# Designing a minibinder against MoaD2

The target was molybdenum cofactor biosynthesis protein D2 (MoaD2, thiamineS) from Nesterenkonia.

Target sequence: MSAETTVPDAGSTTTGAVTVRFYAGAAEAAGAEERQLPLSEGQGLDEFLSRLPELIAAPSLERVCSRSSFLVNGVRTKRETGALSPGDQLDVLPPFAGG

Starting minibinder: HYRARIYVLRAAKGGKSAPPLIRTIFVEARSKREIIDAARRAARRYPGHNVIAEVRRRGRSELIAYIPADGRDDRAAELPDN

In silico complex, binder last:
Amino acid sequence: MSAETTVPDAGSTTTGAVTVRFYAGAAEAAGAEERQLPLSEGQGLDEFLSRLPELIAAPSLERVCSRSSFLVNGVRTKRETGALSPGDQLDVLPPFAGG
Amino acid sequence: HYRARIYVLRAAKGGKSAPPLIRTIFVEARSKREIIDAARRAARRYPGHNVIAEVRRRGRSELIAYIPADGRDDRAAELPDN
Repeated sequence: MSAETTVPDAGSTTTGAVTVRFYAGAAEAAGAEERQLPLSEGQGLDEFLSRLPELIAAPSLERVCSRSSFLVNGVRTKRETGALSPGDQLDVLPPFAGG
Repeated sequence: HYRARIYVLRAAKGGKSAPPLIRTIFVEARSKREIIDAARRAARRYPGHNVIAEVRRRGRSELIAYIPADGRDDRAAELPDN
């Protein structure tokens, strides 16, 4: 009489990630031009950006992001209303250098 | 001399898994105006795409043009040394 082990091997190992690209001063603050960062389910853009400085150990990124514009999958997206899903690309565009 | 990168990004909403960045154009120029002109040419060549230009100098980078795909009044930088 066997104990049946119906182990759910749901593909939880395929945890999602987002690709974040940083441009100009944002890349300097992040220490990288591109990062793959964990995101296993949809999340508000503001919430993700709040976690980002800790995720990549870049505390100066908080201030840069507060002044930046964002594209999600190439679409201009507001921080306050936007969202990210696993597999998305986020582009971080800092403000123009003053002239 | 300025070293610049001009990025061309697809502006399509979601859909396929193709990444939005489709092209990076590398430019060496004597003025920021030449770089902005190249970014404008890229925008005409790739209608419906976002175009972003950054310039690197002495290890620092700055964003000098952003030409949105939607054709709204954009923040493309006009620099004093035209």

However plausible they seem, all the structures and binding effects described here were computed, not measured.

## S61F, A65V and Y66W

With S61F, A65V and Y66W, the binder's predicted affinity fell, and the starting design remained the incumbent. On the binder's fourth strand, Ser61 had rested on target Ala24 and hydrogen-bonded through its backbone to target Glu28. Phe61 touched both but lost the bond. Trp66 added target Leu71 and Arg76 to the tyrosine's partners, Leu93 and Phe96, while Val65 made no lasting contact. The broader packing may not have repaid the lost hydrogen bond.

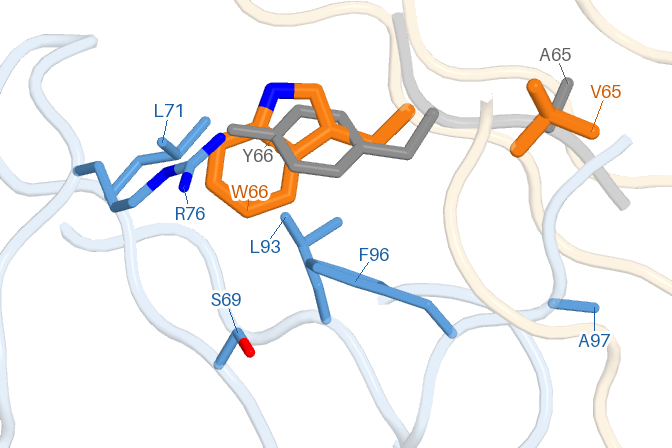
Y66W and A65V near target Leu71, Arg76, Leu93 and Phe96, with old side chains in gray, new ones in orange and target residues in blue. These views use one predicted model apiece and draw its polar contacts as dashes; some don't hold up in repeat predictions, and the text doesn't count them.

## Y7D, L9F, I52N and I64M

The predicted verdict on Y7D, L9F, I52N and I64M was severely detrimental, and no reliable complex emerged. Binder Tyr7, on the first strand, and Ile52, on the third, had both lain against target Tyr23, with Ile52 also reaching target Leu93. Small polar groups are poor partners for such a hydrophobic surface, which may explain the loss. Binder Leu9 and Ile64 had only grazed the target.

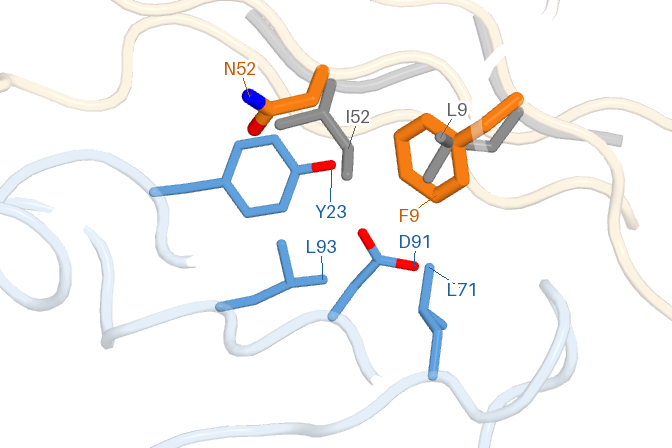
L9F and I52N, overlaid on the earlier design's pose, near target Tyr23, Leu71, Asp91 and Leu93.

## A12L, E54R and L63F

Here A12L, E54R and L63F sharply lowered predicted binding, leaving the binder's placement uncertain. Binder Glu54 had accepted a hydrogen bond from the backbone of target Ala24, a role an arginine side chain cannot fill. Binder Leu63 had nestled against target Leu93, Pro94 and Phe96, where a rigid ring might fit badly. Either edit could have been responsible, as could enlarging Ala12 in the binder's loop.

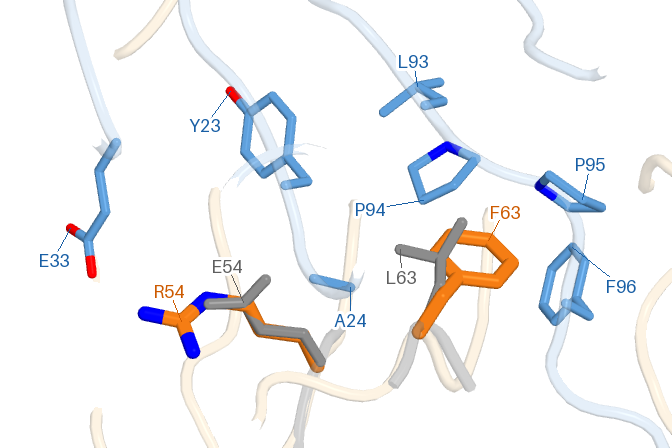
L63F and E54R, overlaid on the earlier design's pose, near target Ala24, Glu33, Leu93, Pro94 and Phe96.

## A11F, A12F and R75E

Between A11F, A12F and R75E and the incumbent, the predicted advantage lay heavily with the incumbent. The variant had no credible docking. Binder Ala11 and Ala12 had skimmed the target's loop from Asn73 to Val75, and binder Arg75 had brushed target Phe96. Such faint contacts explain little, although adjacent phenyl rings may have crowded the loop.

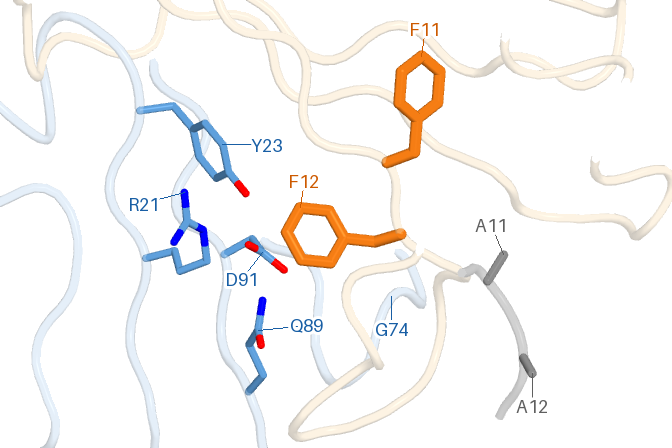
A12F and A11F, overlaid on the earlier design's pose, near target Arg21, Tyr23, Gly74, Gln89 and Asp91.

## L9E, P20R and R75E

With L9E, P20R and R75E, predicted affinity dropped steeply and no dependable structure was found. Binder Leu9 had sat at the edge of target Tyr23 and Asp91, so a glutamate there risked repulsion from the aspartate. Binder Pro20, on the second strand, had leaned on target Asn73 and Gln89. An arginine could have brought positive charge too close to target Arg21.

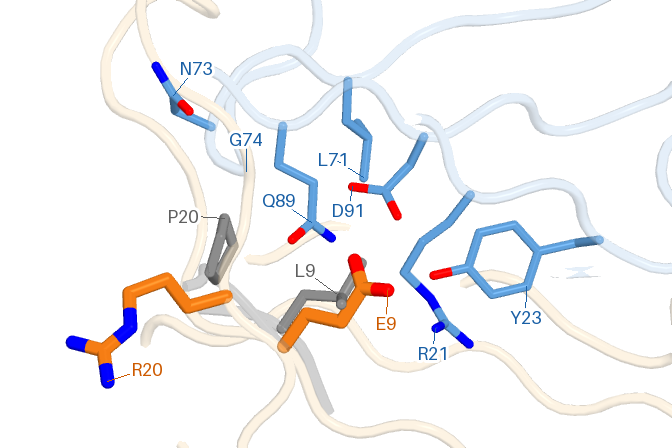
L9E and P20R, overlaid on the earlier design's pose, near target Arg21, Tyr23, Asn73, Gln89 and Asp91.

## L9Y, Y66L and R75V

The variant carrying L9Y, Y66L and R75V was judged strongly detrimental to predicted binding. In a shifted pose, binder Tyr9 hydrogen-bonded to target Tyr23 and Asp91, and binder Val75 settled against target Phe96. However, binder Leu66 kept Phe96 without reaching target Leu93, and binder Ala77 lost its hold on Phe96. The new hydrogen bonds, which compete with water, may have been worth less than the packing given up.

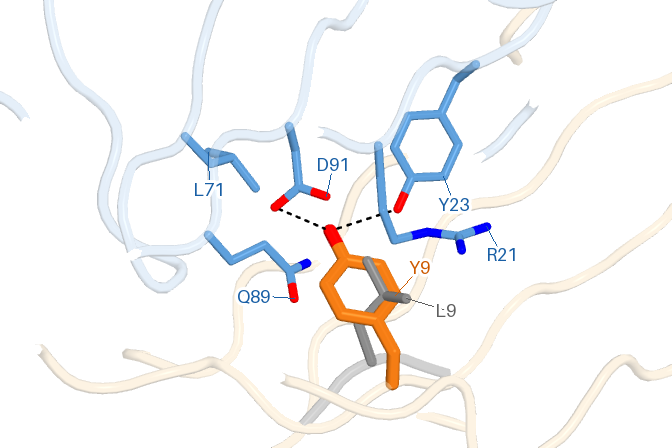
L9Y, with the old binder overlaid on the new pose, near target Tyr23, Leu71 and Asp91.

## I52W, L63V and A77Y

Here I52W, L63V and A77Y greatly weakened modelled binding, and the binder found no convincing position. Binder Ile52 and Leu63 had shared target Leu93, while binder Ala77 had met target Phe96. The replacements all offered nonpolar surface, so shape was the likelier problem: tryptophan and tyrosine need much more room, and valine has less reach than leucine.

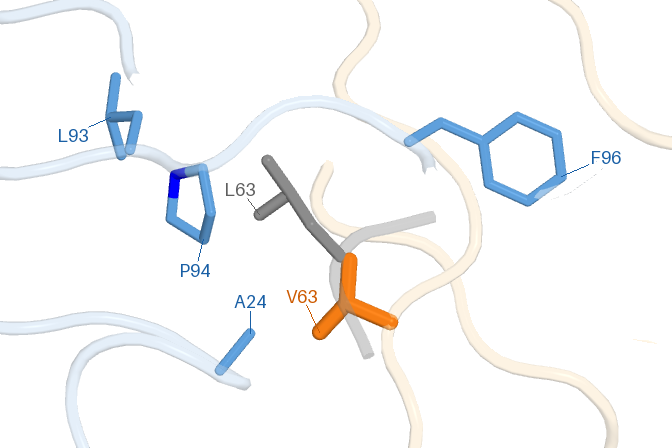
L63V near target Ala24, Leu93, Pro94 and Phe96.

## I52M, S61F and Y66S

Against I52M, S61F and Y66S, the incumbent held a large predicted advantage, and the variant's docking was unresolved. Methionine replaced the branched Ile52 with a more flexible chain, and Ser66 removed the ring that had covered target Leu93 and Phe96. Phe61 again put bulk beside target Ala24 and Glu28. Looser packing and crowding could both have contributed.

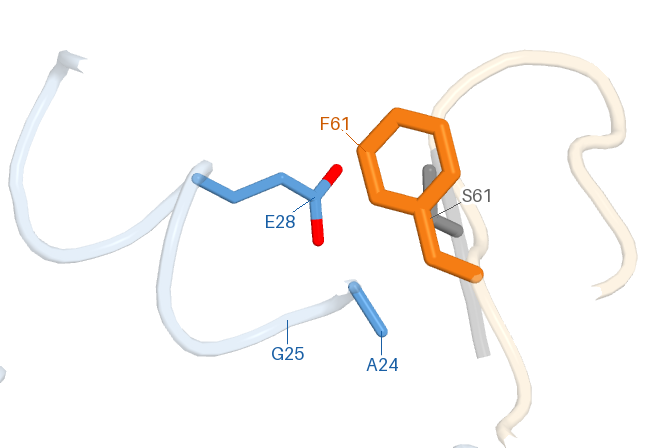
S61F near target Ala24, Gly25 and Glu28.

## A12Q, R56E and R60H

With A12Q, R56E and R60H, predicted affinity stayed about where it was, and the incumbent was kept. Binder Gln12 lay against target Asn73, and their backbones formed a hydrogen bond. Binder His60 gave up the arginine's salt bridge to target Glu28, and binder Glu56 lost a marginal contact with target Glu33. Either the salt bridge mattered little or the gain in the loop offset it.

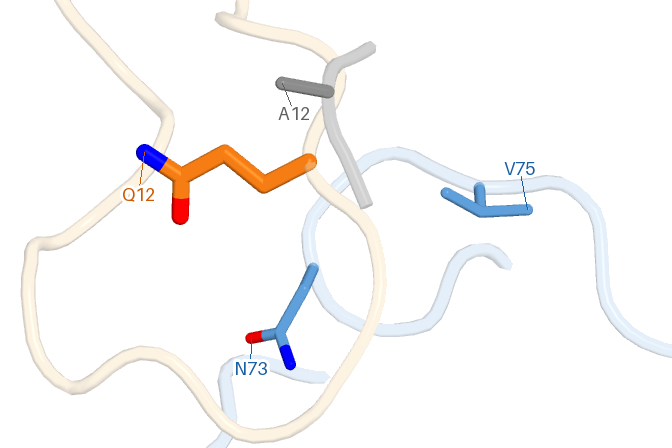
A12Q near target Asn73 and Val75.

## K13F, S61A and A77H

The computed verdict on K13F, S61A and A77H was inconsequential, so they were not carried forward. Binder Ala61 preserved the packing on target Ala24 and the backbone bond to target Glu28, suggesting that small size mattered more than the hydroxyl. Binder Phe13, unlike the peripheral lysine, contacted target Gln89 and Asn73, bonding to the latter's backbone. Binder His77 drew back from target Phe96 as binder Leu79 moved onto it.

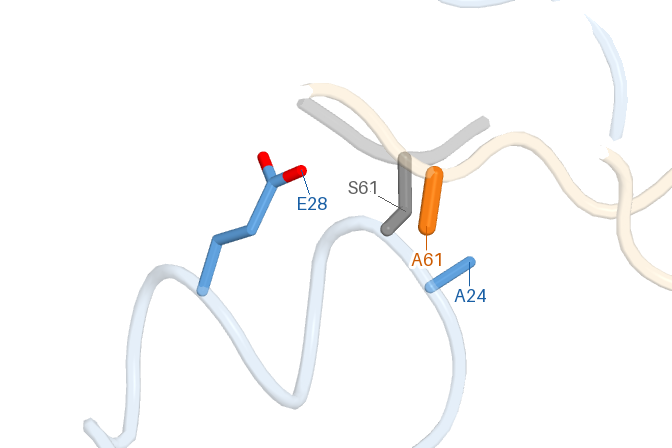
S61A near target Ala24 and Glu28.

## R10D, P19I and L21D

Here R10D, P19I and L21D lowered predicted binding. Binder Leu21 had packed on target Arg21, but the aspartate formed no salt bridge in its place, and binder Asp10 also lacked a steady partner. The pose moved: binder Ile19 engaged target Gln89 and made a backbone hydrogen bond to Arg21, while binder Pro20 lost Gln89. Opposite charge alone evidently did not secure an ion pair.

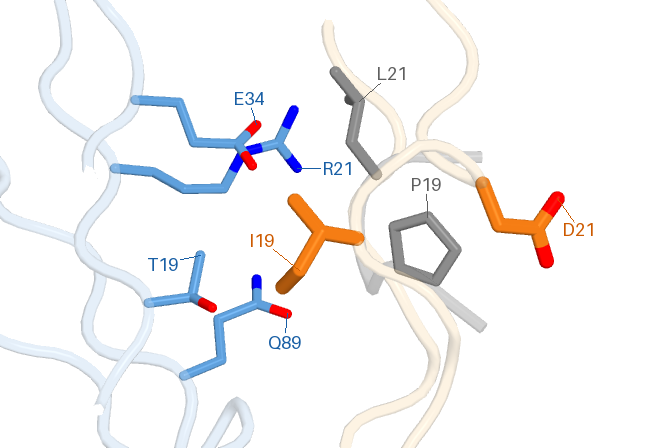
P19I and L21D, with the old binder overlaid on the new pose, near target Arg21 and Gln89.

## Y7F, K13Y and P20D

Set against the incumbent, Y7F, K13Y and P20D took the predicted advantage, and this variant became the new incumbent. Binder Asp20 traded the proline's packing for a salt bridge to target Arg21 and a backbone hydrogen bond to target Gln89, despite the like charge of target Asp91 nearby. Binder Phe7 stayed on target Tyr23, and binder Tyr13 bonded backbone to backbone with target Asn73. These polar gains plausibly outweighed packing lost at binder Leu21 and Glu62, though no edit was tested alone.

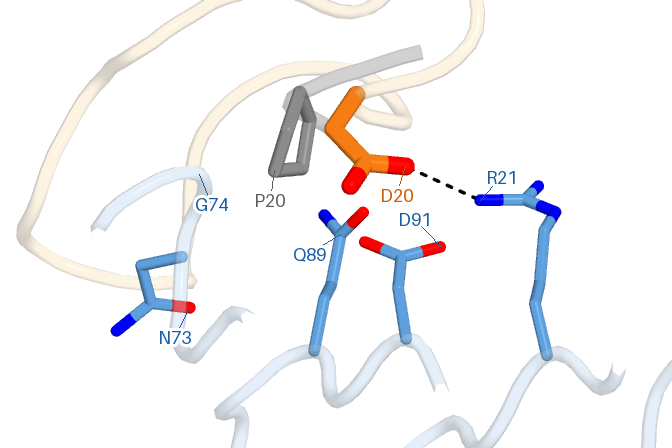
P20D near target Arg21, Asn73, Gln89 and Asp91.

## G14D, N50S and R75F

With G14D, N50S and R75F, modelled affinity fell far below the incumbent's. Binder Asn50, on the third strand, had touched target Leu71 and hydrogen-bonded to the backbone of target Gly74. The shorter serine scarcely reached Gly74. The pose shifted and binder Asp20 lost its salt bridge, while binder Asp14 found no partner. New packing of binder Phe75 on target Phe96 apparently could not compensate.

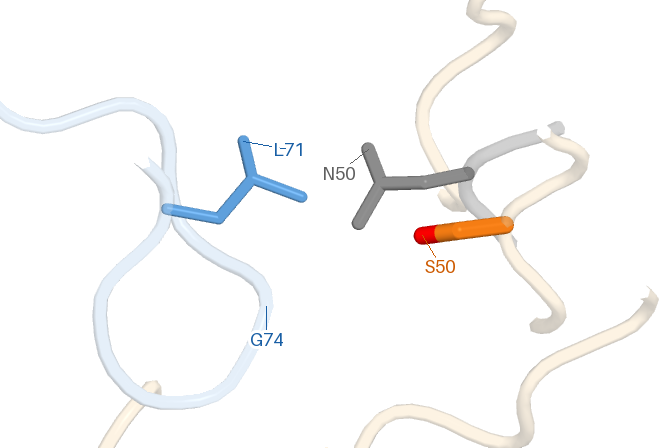
N50S near target Leu71 and Gly74.

## Y13P, L21S and D81N

Y13P, L21S and D81N were predicted to be of little consequence, and the incumbent stood. Binder Pro13, lacking an amide hydrogen, lost the backbone bond to target Asn73. Binder Ser21 left target Arg21, and binder Asn81 only brushed target Pro95 and Phe96. Binder Ser61 also lost its backbone bond to target Glu28, but added packing, including binder Ile22 on Arg21 and Leu63 on target Tyr23, may have balanced these losses.

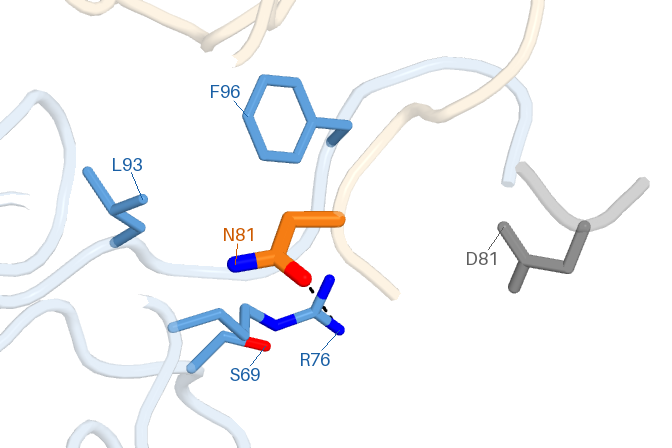
D81N, with the old binder overlaid on the new pose, near target Ser69, Arg76, Leu93 and Phe96.

## L21E, E62V and L63W

Here L21E, E62V and L63W cut predicted binding drastically, yielding no trustworthy complex. Binder Leu21 and Glu62 had been marginal in the incumbent, whereas Leu63 had fitted against target Leu93, Pro94 and Phe96. The bulky tryptophan was therefore the chief suspect, consistent with the earlier variants that placed phenylalanine or valine there.

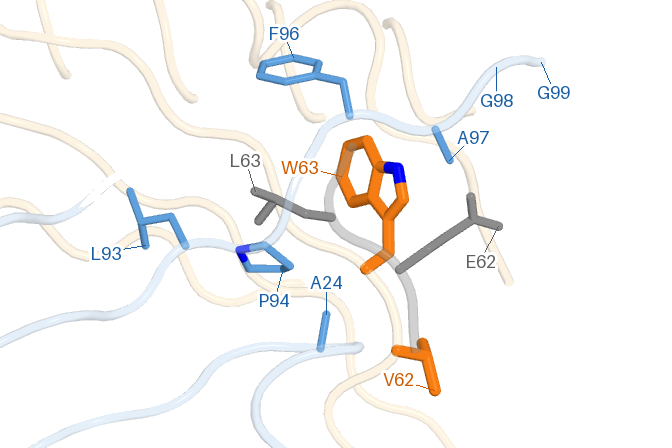
L63W and E62V near target Ala24, Leu93, Pro94, Phe96 and Ala97.

## Y66F, R75E and E78P

In the comparison of Y66F, R75E and E78P with the incumbent, predicted binding favored the variant, which took its place. Binder Tyr66 had by now been contacting target Leu71, Arg76 and Leu93. Phe66 lay on Leu71 and Phe96, a nonpolar setting suited to a ring without a hydroxyl. Binder Glu75 and Pro78 made no steady contact, although Glu78 had touched Phe96. Packing also grew at binder Leu21, Glu62 and Leu63, and binder Glu54 moved clear of target Glu33. The presence of R75E suggested that it had not, by itself, caused the earlier losses.

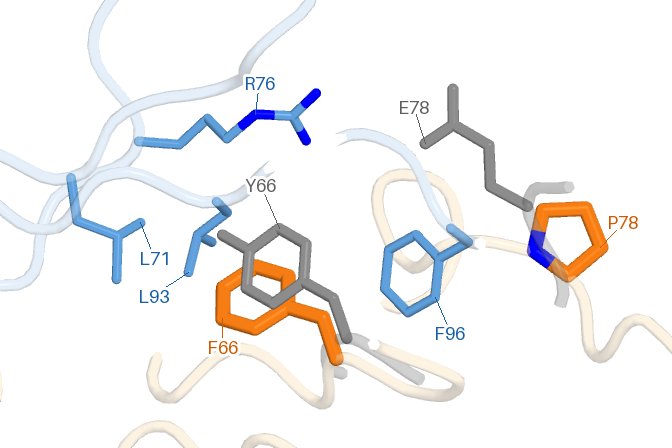
Y66F and E78P near target Leu71, Arg76, Leu93 and Phe96.

## A11V, A18P, A76Y and A77S

With A11V, A18P, A76Y and A77S, predicted affinity rose, and the variant replaced the incumbent. Binder Val11 pressed against target Gly74, which alanine had merely skimmed. Binder Pro18 exchanged a backbone hydrogen bond to target Gln89 for packing on Asp88 and Gln89. As the pose adjusted, binder Gly15 took over from Ala12 in bonding to target Asn73, binder Pro19 packed more closely, and binder Asp20 escaped target Asp91. Binder Tyr76 and Ser77 only grazed target Phe96, so a snugger, perhaps stiffer loop was the likelier source of the gain.

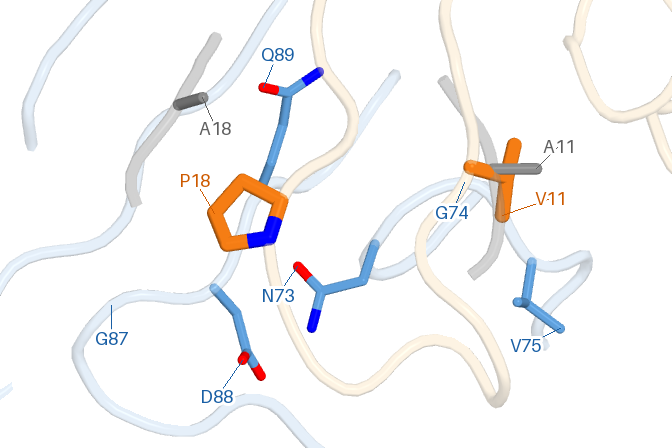
A18P and A11V, with the old binder overlaid on the new pose, near target Asn73, Gly74, Asp88 and Gln89.

## The resulting design

This last variant was the best overall, with a confidently modelled interface and far better predicted binding than the start. It carried Y7F, A11V, K13Y, A18P, P20D, Y66F, R75E, A77S, A76Y and E78P.

Final sequence: HYRARIFVLRVAYGGKSPPDLIRTIFVEARSKREIIDAARRAARRYPGHNVIAEVRRRGRSELIAFIPADGRDDEYSPLPDN

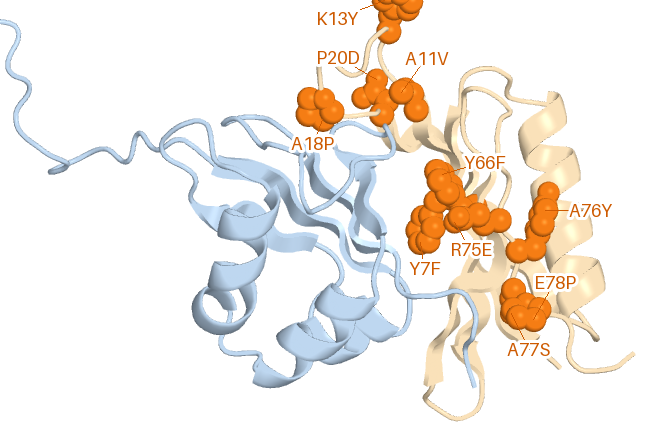
The whole final complex, with the target in pale blue, the binder in pale orange and side chains that differ from the start as orange spheres.

## What this target wants from a binder

Since every variant combined edits, preferences at single positions remain inferences. The predictions favored a closely fitted hydrophobic center: binder Phe7 and Ile52 on target Tyr23, Leu63 on target Leu93, Pro94 and Phe96, and Phe66 on target Leu71, Arg76 and Leu93. Every variant that replaced Ile52 or Leu63 fared far worse, and at position 66 only phenylalanine accompanied a gain.

Around that center, they favored keeping binder Asn50 and Glu54 for hydrogen bonds to the target backbone at Gly74 and Ala24, and a small residue at 61 beside target Glu28. Compact binder Val11, Pro18 and Pro19 suited the target surface around Asn73, Gly74 and Gln89. In the final model, binder Arg5 and Arg56 paired with target Glu33, and binder Glu75 with target Arg76. Binder Asp20 had arrived with a gain, but its salt bridge was not among the main final contacts.

The predictions argued against replacing binder Leu9, against phenylalanine at 11, 12 or 61, against acidic residues at 7 or 21, and against giving up central packing for new contacts at the rim.